# Nanobody mutations against a Portibacter HTH LytTR-type domain-containing protein

Target, an HTH LytTR-type domain-containing protein from Portibacter (possibly a single domain of it): MYSFVAFCITQNQDMKIINPLIRKEGEINLMTASKAKIKLISSNKIHIIHKADILYLSADSNYCKVVLKSGKKILCSQTLKSVQEKLKSPHFFRCHQSYVFNMNYLESVCSTMSELHLIDGTIVPISRSNRAELKSLLKIWFD

Starting nanobody, numbered sequentially like the target: EVQLVESGGGLVQAGGSLRLSCVASGISLSYNVLAWYRQPPGNERDWVATILYDKTDYADSVKGRFTVSRDNAKNTLYLQMNSLEPEDTATYYCWDRTNLIWGQGTLVTVSS

The predicted pose of the binder on its target:
Amino acid sequence: MYSFVAFCITQNQDMKIINPLIRKEGEINLMTASKAKIKLISSNKIHIIHKADILYLSADSNYCKVVLKSGKKILCSQTLKSVQEKLKSPHFFRCHQSYVFNMNYLESVCSTMSELHLIDGTIVPISRSNRAELKSLLKIWFD
Amino acid sequence: EVQLVESGGGLVQAGGSLRLSCVASGISLSYNVLAWYRQPPGNERDWVATILYDKTDYADSVKGRFTVSRDNAKNTLYLQMNSLEPEDTATYYCWDRTNLIWGQGTLVTVSS
Repeated sequence: MYSFVAFCITQNQDMKIINPLIRKEGEINLMTASKAKIKLISSNKIHIIHKADILYLSADSNYCKVVLKSGKKILCSQTLKSVQEKLKSPHFFRCHQSYVFNMNYLESVCSTMSELHLIDGTIVPISRSNRAELKSLLKIWFD
Repeated sequence: EVQLVESGGGLVQAGGSLRLSCVASGISLSYNVLAWYRQPPGNERDWVATILYDKTDYADSVKGRFTVSRDNAKNTLYLQMNSLEPEDTATYYCWDRTNLIWGQGTLVTVSS
């Protein structure tokens, strides 16, 4: 199971938001086409959703709450770790023991790197141990 | 079976150099976000360096002393460590962030 990167933007425009992972469209498209969706299991339903619709994940005891950019919330019978492992995508960052967010929907990060804000206004904490890697990834991805 | 296997750790005097290798099997490292982490004795894992394509970045504590690189033909990630200090003593881990796979680790001990 391999990483998936797919952007609607693209390919022929030399914009400041061009991500190196999408620079080779053919190769990236091949990888992303086969892994664009994820199966999530709740108590009485199987959800088949696009990874691109996921805004963030949070831990809820032994369950994982998957929050979509639409505002829909799915309470999965799987752990945060288990769902994160199924995503297999460089865009999902474990920023905190209880949170994984989708970097495509990051709006801002506070100057102390203690919290981040998603495009829907959600505020997510960043644990101290994850701040350095996240700062580096933001530099690599958005330079 | 997908594996990352680190090697090249050992005992070295302060001021010395080591090169760590991380060989992947069962996956290709091309186009993946790869990183080195280290876990000092009794502490949490700390980020050391990241590489994606030809872009690299380093923790402040290792900038100018460590160099991360990749050889796609050998499916291998490297960490060149120069001017080693006792504070660099740790178990070093290879991390494929794209596939969420850790290596087993290789111990580096820097003695004064």

All structures and effects on binding described here are computed, and none has been tested experimentally.

## Candidate 1: L52F and R97W

Relative to the starting design, which is the first parent, L52F with R97W is predicted to weaken the association with the target. In the parent, L52 in CDR2 packs against target I140. R97 in CDR3 hydrogen-bonds to the target's F92 backbone, lies against F93, E133 and L137, and forms a salt bridge with E133. Tryptophan cannot supply that charge, but the candidate has no reliable pose and the two mutations cannot be judged separately.

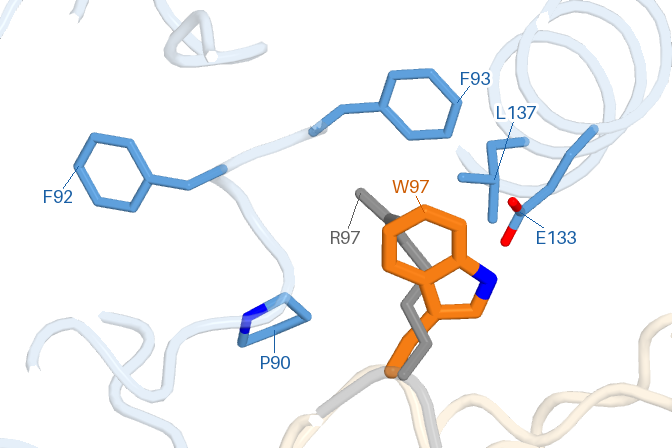
R97W overlaid on the parent's pose near target P90, F92, F93, E133 and L137, with the old side chain gray, the new one orange and target residues blue. In every panel, a dashed line is a polar contact in that particular model; the description keeps to bonds found in a majority of the models.

## Candidate 2: Y53W, R97W and L100Y

The combination of Y53W, R97W and L100Y is expected to weaken the complex. Y53 in CDR2 has no stable target contact, while L100 in CDR3 rests on target Q84. No dependable pose emerges. R97W is shared with the previous candidate, which makes it a suspect without isolating it.

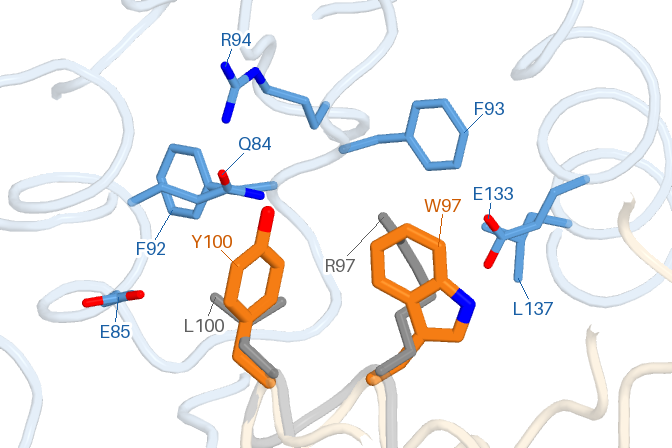
R97W and L100Y overlaid on the parent's pose, with target Q84, E85, F92, F93, R94, E133 and L137.

## Candidate 3: Y53F

With Y53F, the predicted interface is about as good as the parent's. The mutation removes a hydroxyl from a side chain with no lasting target contact, which may explain the lack of effect, although the candidate's pose is uncertain. The parent is kept.

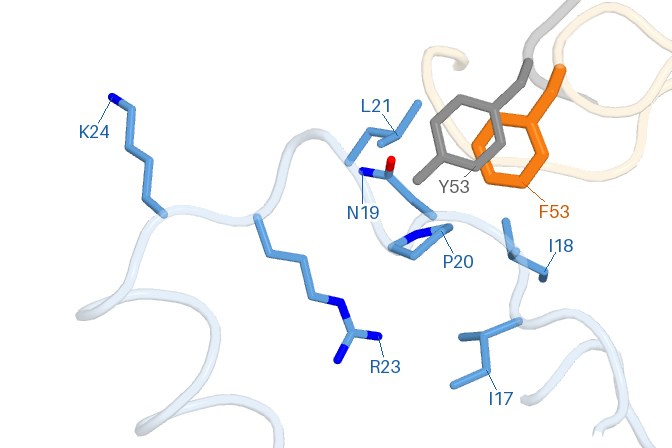
Y53F with target residues I17 to L21, R23 and K24.

## Candidate 4: L52H

Engineered into the parent, L52H tightens predicted binding. Where leucine packed on target I140, histidine donates or accepts a hydrogen bond with the neighboring W141, and binder V33 in CDR1 gains packing on target P90. A small polar ring plausibly suits this end of the target helix because it can both pack and hydrogen-bond. This candidate becomes the parent.

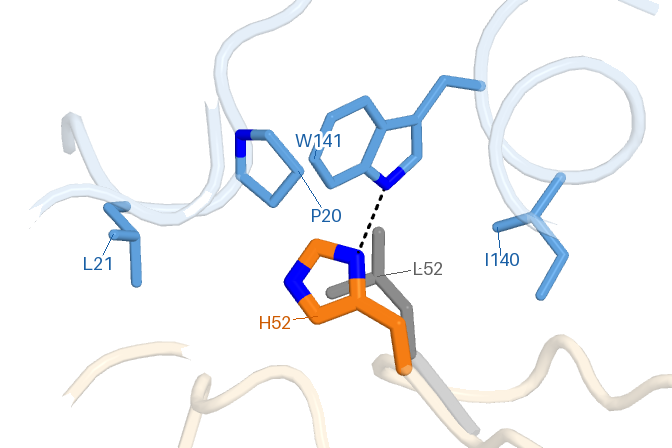
L52H with target P20, L21, I140 and W141.

## Candidate 5: Y31G and Y53W

Compared with the parent, Y31G with Y53W leaves the predicted association essentially unaltered. Position 31 in CDR1 has no consistent target contact as either tyrosine or glycine, and W53 only grazes target G26. Both positions appear peripheral in this pose. Neither mutation is carried forward.

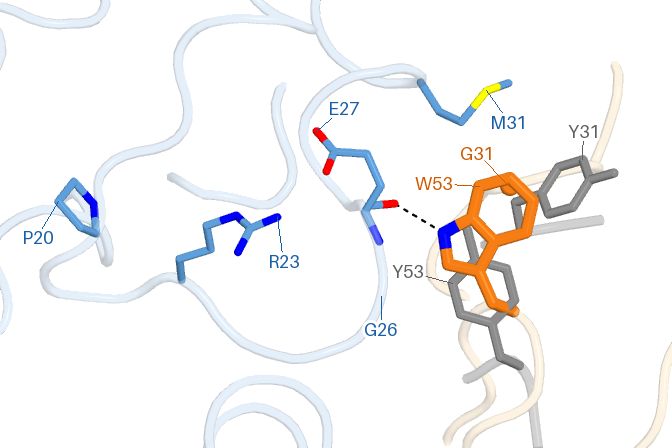
Y31G and Y53W with target P20, R23, G26, E27 and M31.

## Candidate 6: R97Q

R97Q is expected to weaken the complex greatly. In the current parent, R97 hydrogen-bonds to the backbone of target P90 and F92 and packs on F93 and L137. Glutamine is shorter, uncharged and has fewer hydrogen-bond donors, and the candidate cannot be placed with confidence. The inference is that this parent depends on the arginine's contacts to hold its pose.

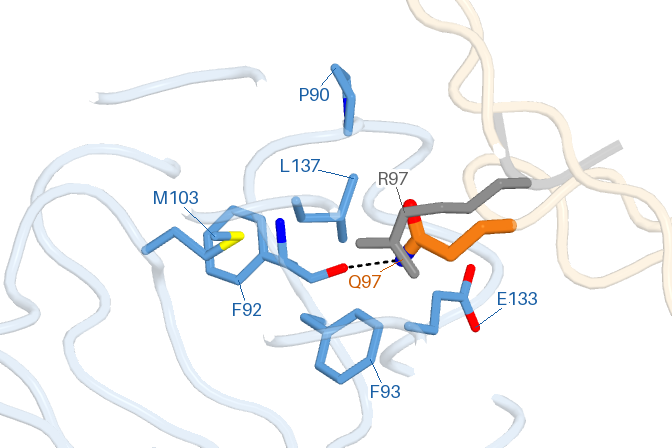
R97Q with target P90, F92, F93, M103, E133 and L137.

## Candidate 7: H52L, D57G and R97Q

With H52L, D57G and R97Q, the modeled interface is much worse than the parent's. H52L gives up the hydrogen bond to target W141. D57G removes a CDR2 side chain that hydrogen-bonds to target S136, packs on S136 and I140, and forms a salt bridge with K139. No reliable pose remains, but R97Q alone is already costly in this parent, so the share of the other two is unknown.

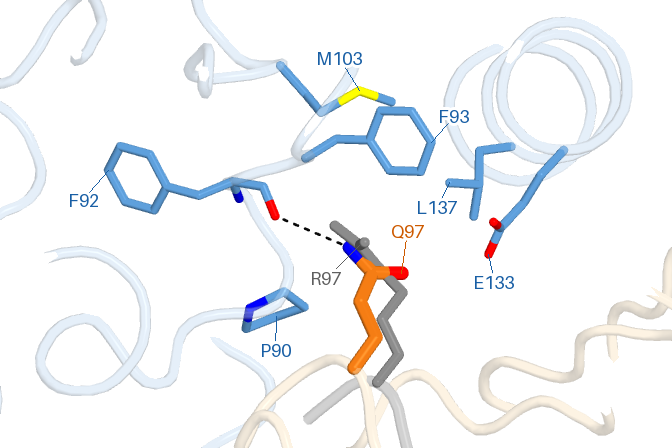
R97Q with target P90, F92, F93, M103, E133 and L137.

## Candidate 8: H52L, D57H and W95K

Introduced together, H52L, D57H and W95K sharply loosen predicted binding. The parent's W95 in CDR3 only brushes target E133. A lysine could in principle pair with that glutamate, but no convincing pose is found. The candidate also lacks the histidine that bonds to target W141 and the negative charge facing K139, and either loss could contribute.

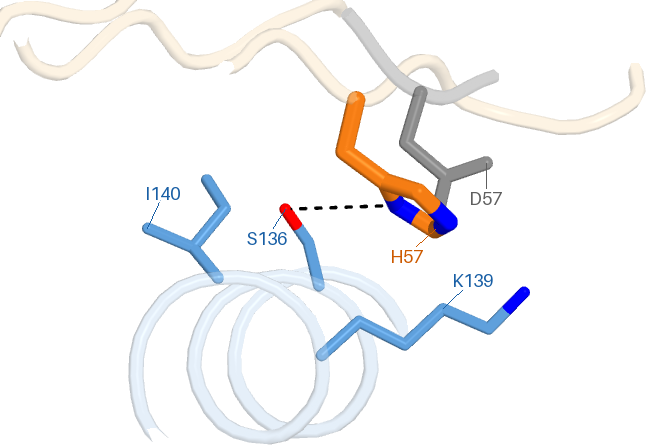
D57H with target S136, K139 and I140.

## Candidate 9: H52F and Y53K

Relative to the parent, H52F with Y53K greatly weakens the predicted association, and the pose is unresolved. Phenylalanine keeps a ring at position 52 but cannot reproduce histidine's hydrogen bond to target W141. Position 53 has tolerated aromatic replacements, but lysine adds a positive charge, so either mutation may be responsible.

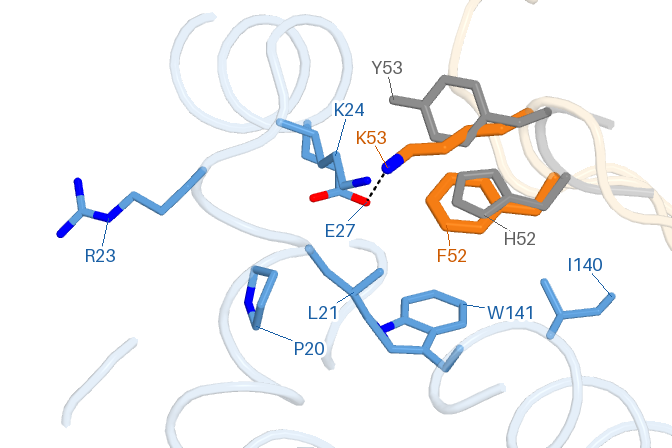
H52F and Y53K with target P20, L21, R23, K24, E27, I140 and W141.

## Candidate 10: T50A, Y53F and R97N

The set T50A, Y53F and R97N is expected to leave the complex far weaker. T50 in CDR2 packs on target I140, and alanine offers less surface. Asparagine at 97 is probably too short for the arginine's backbone bonds to target P90 and F92. Y53F was neutral earlier, so suspicion falls on the other two, with no trustworthy pose to check.

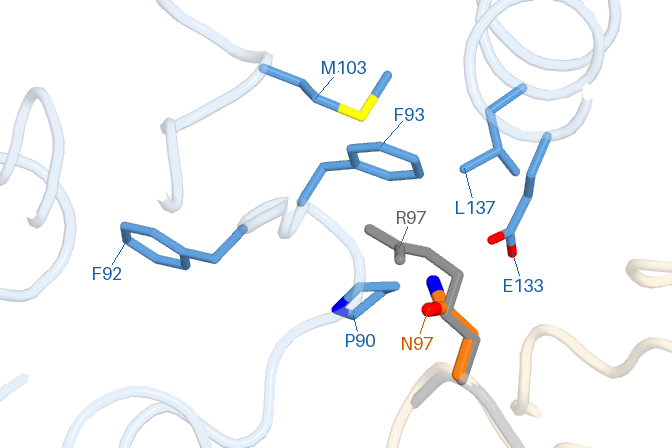
R97N overlaid on the parent's pose, with target P90, F92, F93, M103, E133 and L137.

## Candidate 11: N32Y and T50K

For N32Y with T50K, the predicted interface is far poorer than the parent's, and no firm pose is obtained. N32 in CDR1 has no persistent target contact. T50K puts a long, charged side chain where a compact one meets the hydrophobic target I140. That is a plausible mismatch, though an effect of N32Y is not excluded.

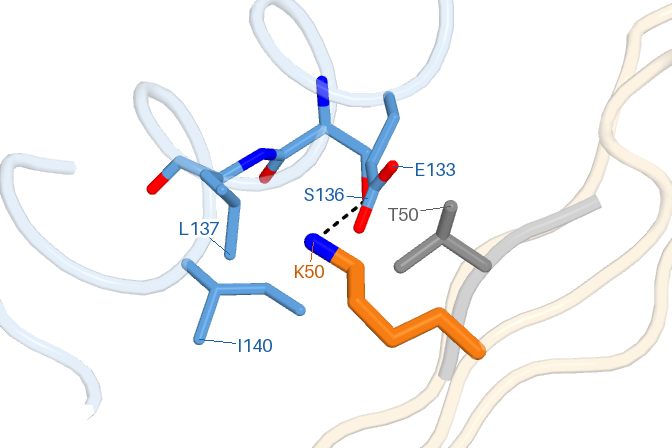
T50K with target E133, S136, L137 and I140.

## Candidate 12: V33N, T56F and R97Q

Engineered into the parent, V33N, T56F and R97Q tighten predicted binding. The pose shifts. V33 only packed on target P90, whereas N33 hydrogen-bonds to the P90 backbone and to W141 and packs on P90 and L137. Q97 keeps the bond to the target's F92 backbone and the packing on F93, but gives up P90 and L137. Position 56 in CDR2 skims target I140 both before and after.

Elsewhere, binder T50 gains a hydrogen bond to target S136 and packing on S136 and L137, while D57 loses its packing on I140.

R97Q was strongly unfavorable alone, so its effect depends on context. N33 takes up the very target residues that position 97 releases, which suggests compensation, although V33N is not tested by itself. All three mutations pass into the new parent.

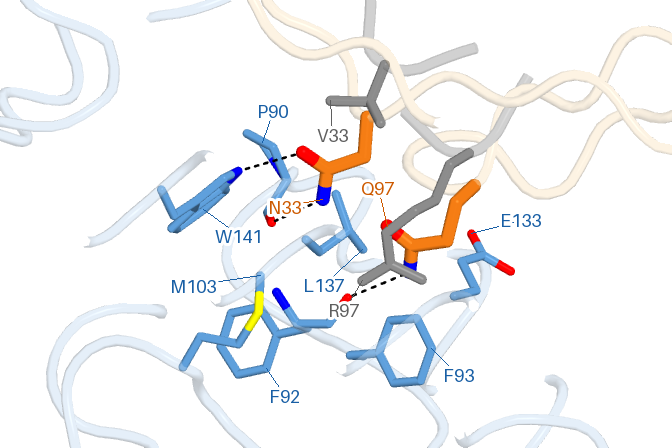
R97Q and V33N with target P90, F92, F93, M103, E133, L137 and W141.

## Candidate 13: Y31D and Y58E

Relative to the parent, Y31D with Y58E greatly strengthens the predicted association. Position 31 makes only glancing contact with target P90 as either residue, and position 58 in CDR2 has no stable contact. Binder D57 regains packing on target I140, while T50 loses packing on S136 and H52 loses its I140 packing and its hydrogen bond to W141.

These contacts do not explain the gain. Two added negative charges may complement the lysine-rich target at a distance, but that is conjecture. Both mutations are carried forward.

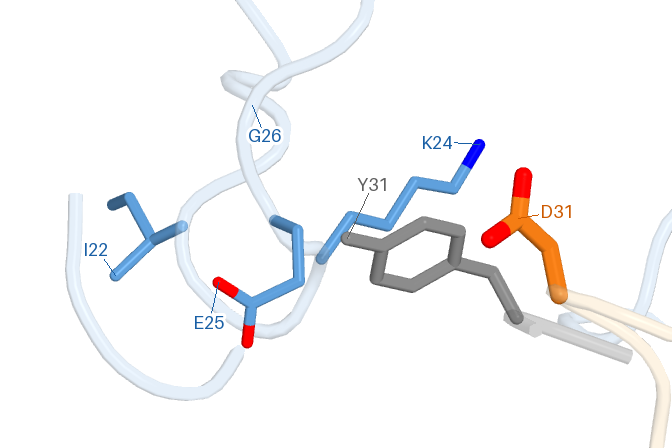
Y31D with target I22, K24, E25 and G26.

## Candidate 14: F56T and D57A

F56T with D57A is expected to weaken the complex severely. F56 hardly contacts target I140, but D57 packs on S136 and I140 and pairs with K139. Alanine cannot form that salt bridge, and the pose becomes unreliable. Loss of the aspartate is the likelier cause, consistent with the glycine and histidine candidates, though D57 is never mutated alone.

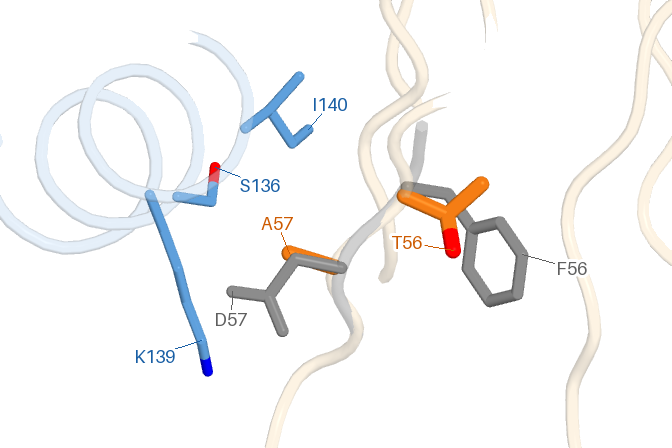
D57A and F56T overlaid on the parent's pose, with target S136, K139 and I140.

## Candidate 15: I51N

With I51N, the predicted interface is much worse than the parent's. I51 in CDR2 makes marginal contact with target I140, and asparagine makes none that persists. So small a change does not account for the result. This isoleucine commonly faces a nanobody's core, so a polar replacement may disturb the support for neighboring T50 and H52.

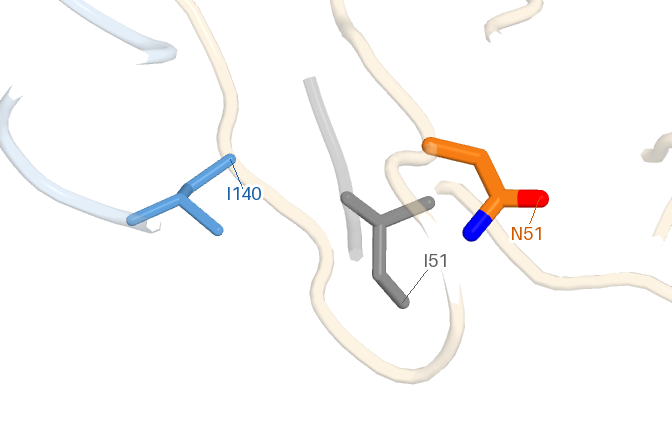
I51N with target I140.

## Final design

The best design overall is candidate 13, which differs from the start by Y31D, V33N, L52H, T56F, Y58E and R97Q. It is predicted to bind far better than the starting nanobody, with a confidently modeled interface.

Final sequence: EVQLVESGGGLVQAGGSLRLSCVASGISLSDNNLAWYRQPPGNERDWVATIHYDKFDEADSVKGRFTVSRDNAKNTLYLQMNSLEPEDTATYYCWDQTNLIWGQGTLVTVSS

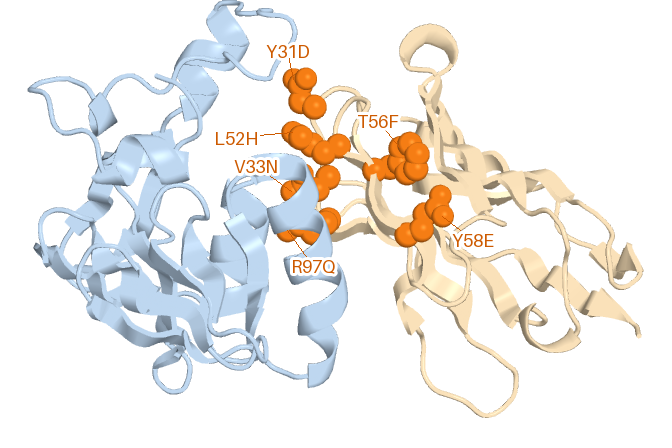
The whole final complex, with the target pale blue, the binder pale orange and side chains that differ from the start as orange spheres.

## What the predictions favor for this target

Much of the interface lies on the target helix spanning A132 to W141. Binder aromatics cover one end: framework W47 packs on A132, E133 and S136, while framework Y37 and CDR3 W95 hydrogen-bond to E133. Further along, the models favor a compact polar residue at binder position 50, where threonine bonds to S136 and packs on L137 and I140. They also favor an acid at 57, opposite target K139. Binder K55 adds packing on I140.

At target P90 and W141, the preferred side chains combine polarity with packing. Binder N33 hydrogen-bonds to both, and H52 lies against both. The target's F92 backbone calls for a hydrogen-bonding side chain at binder position 97 that also packs on F93: arginine, or glutamine when accompanied by N33 and F56. Binder T98 covers the target's K88 to P90 loop, and L100 rests on Q84 and E85. Acids at binder positions 31 and 58 are favored as a pair, for reasons that remain unclear.

The predictions argue against asparagine at binder position 51 and against R97Q without its accompanying mutations. With less certainty, because they appear only in combinations, they also disfavor removing D57, alanine or lysine at 50, phenylalanine at 52, lysine at 95, and tryptophan or asparagine at 97.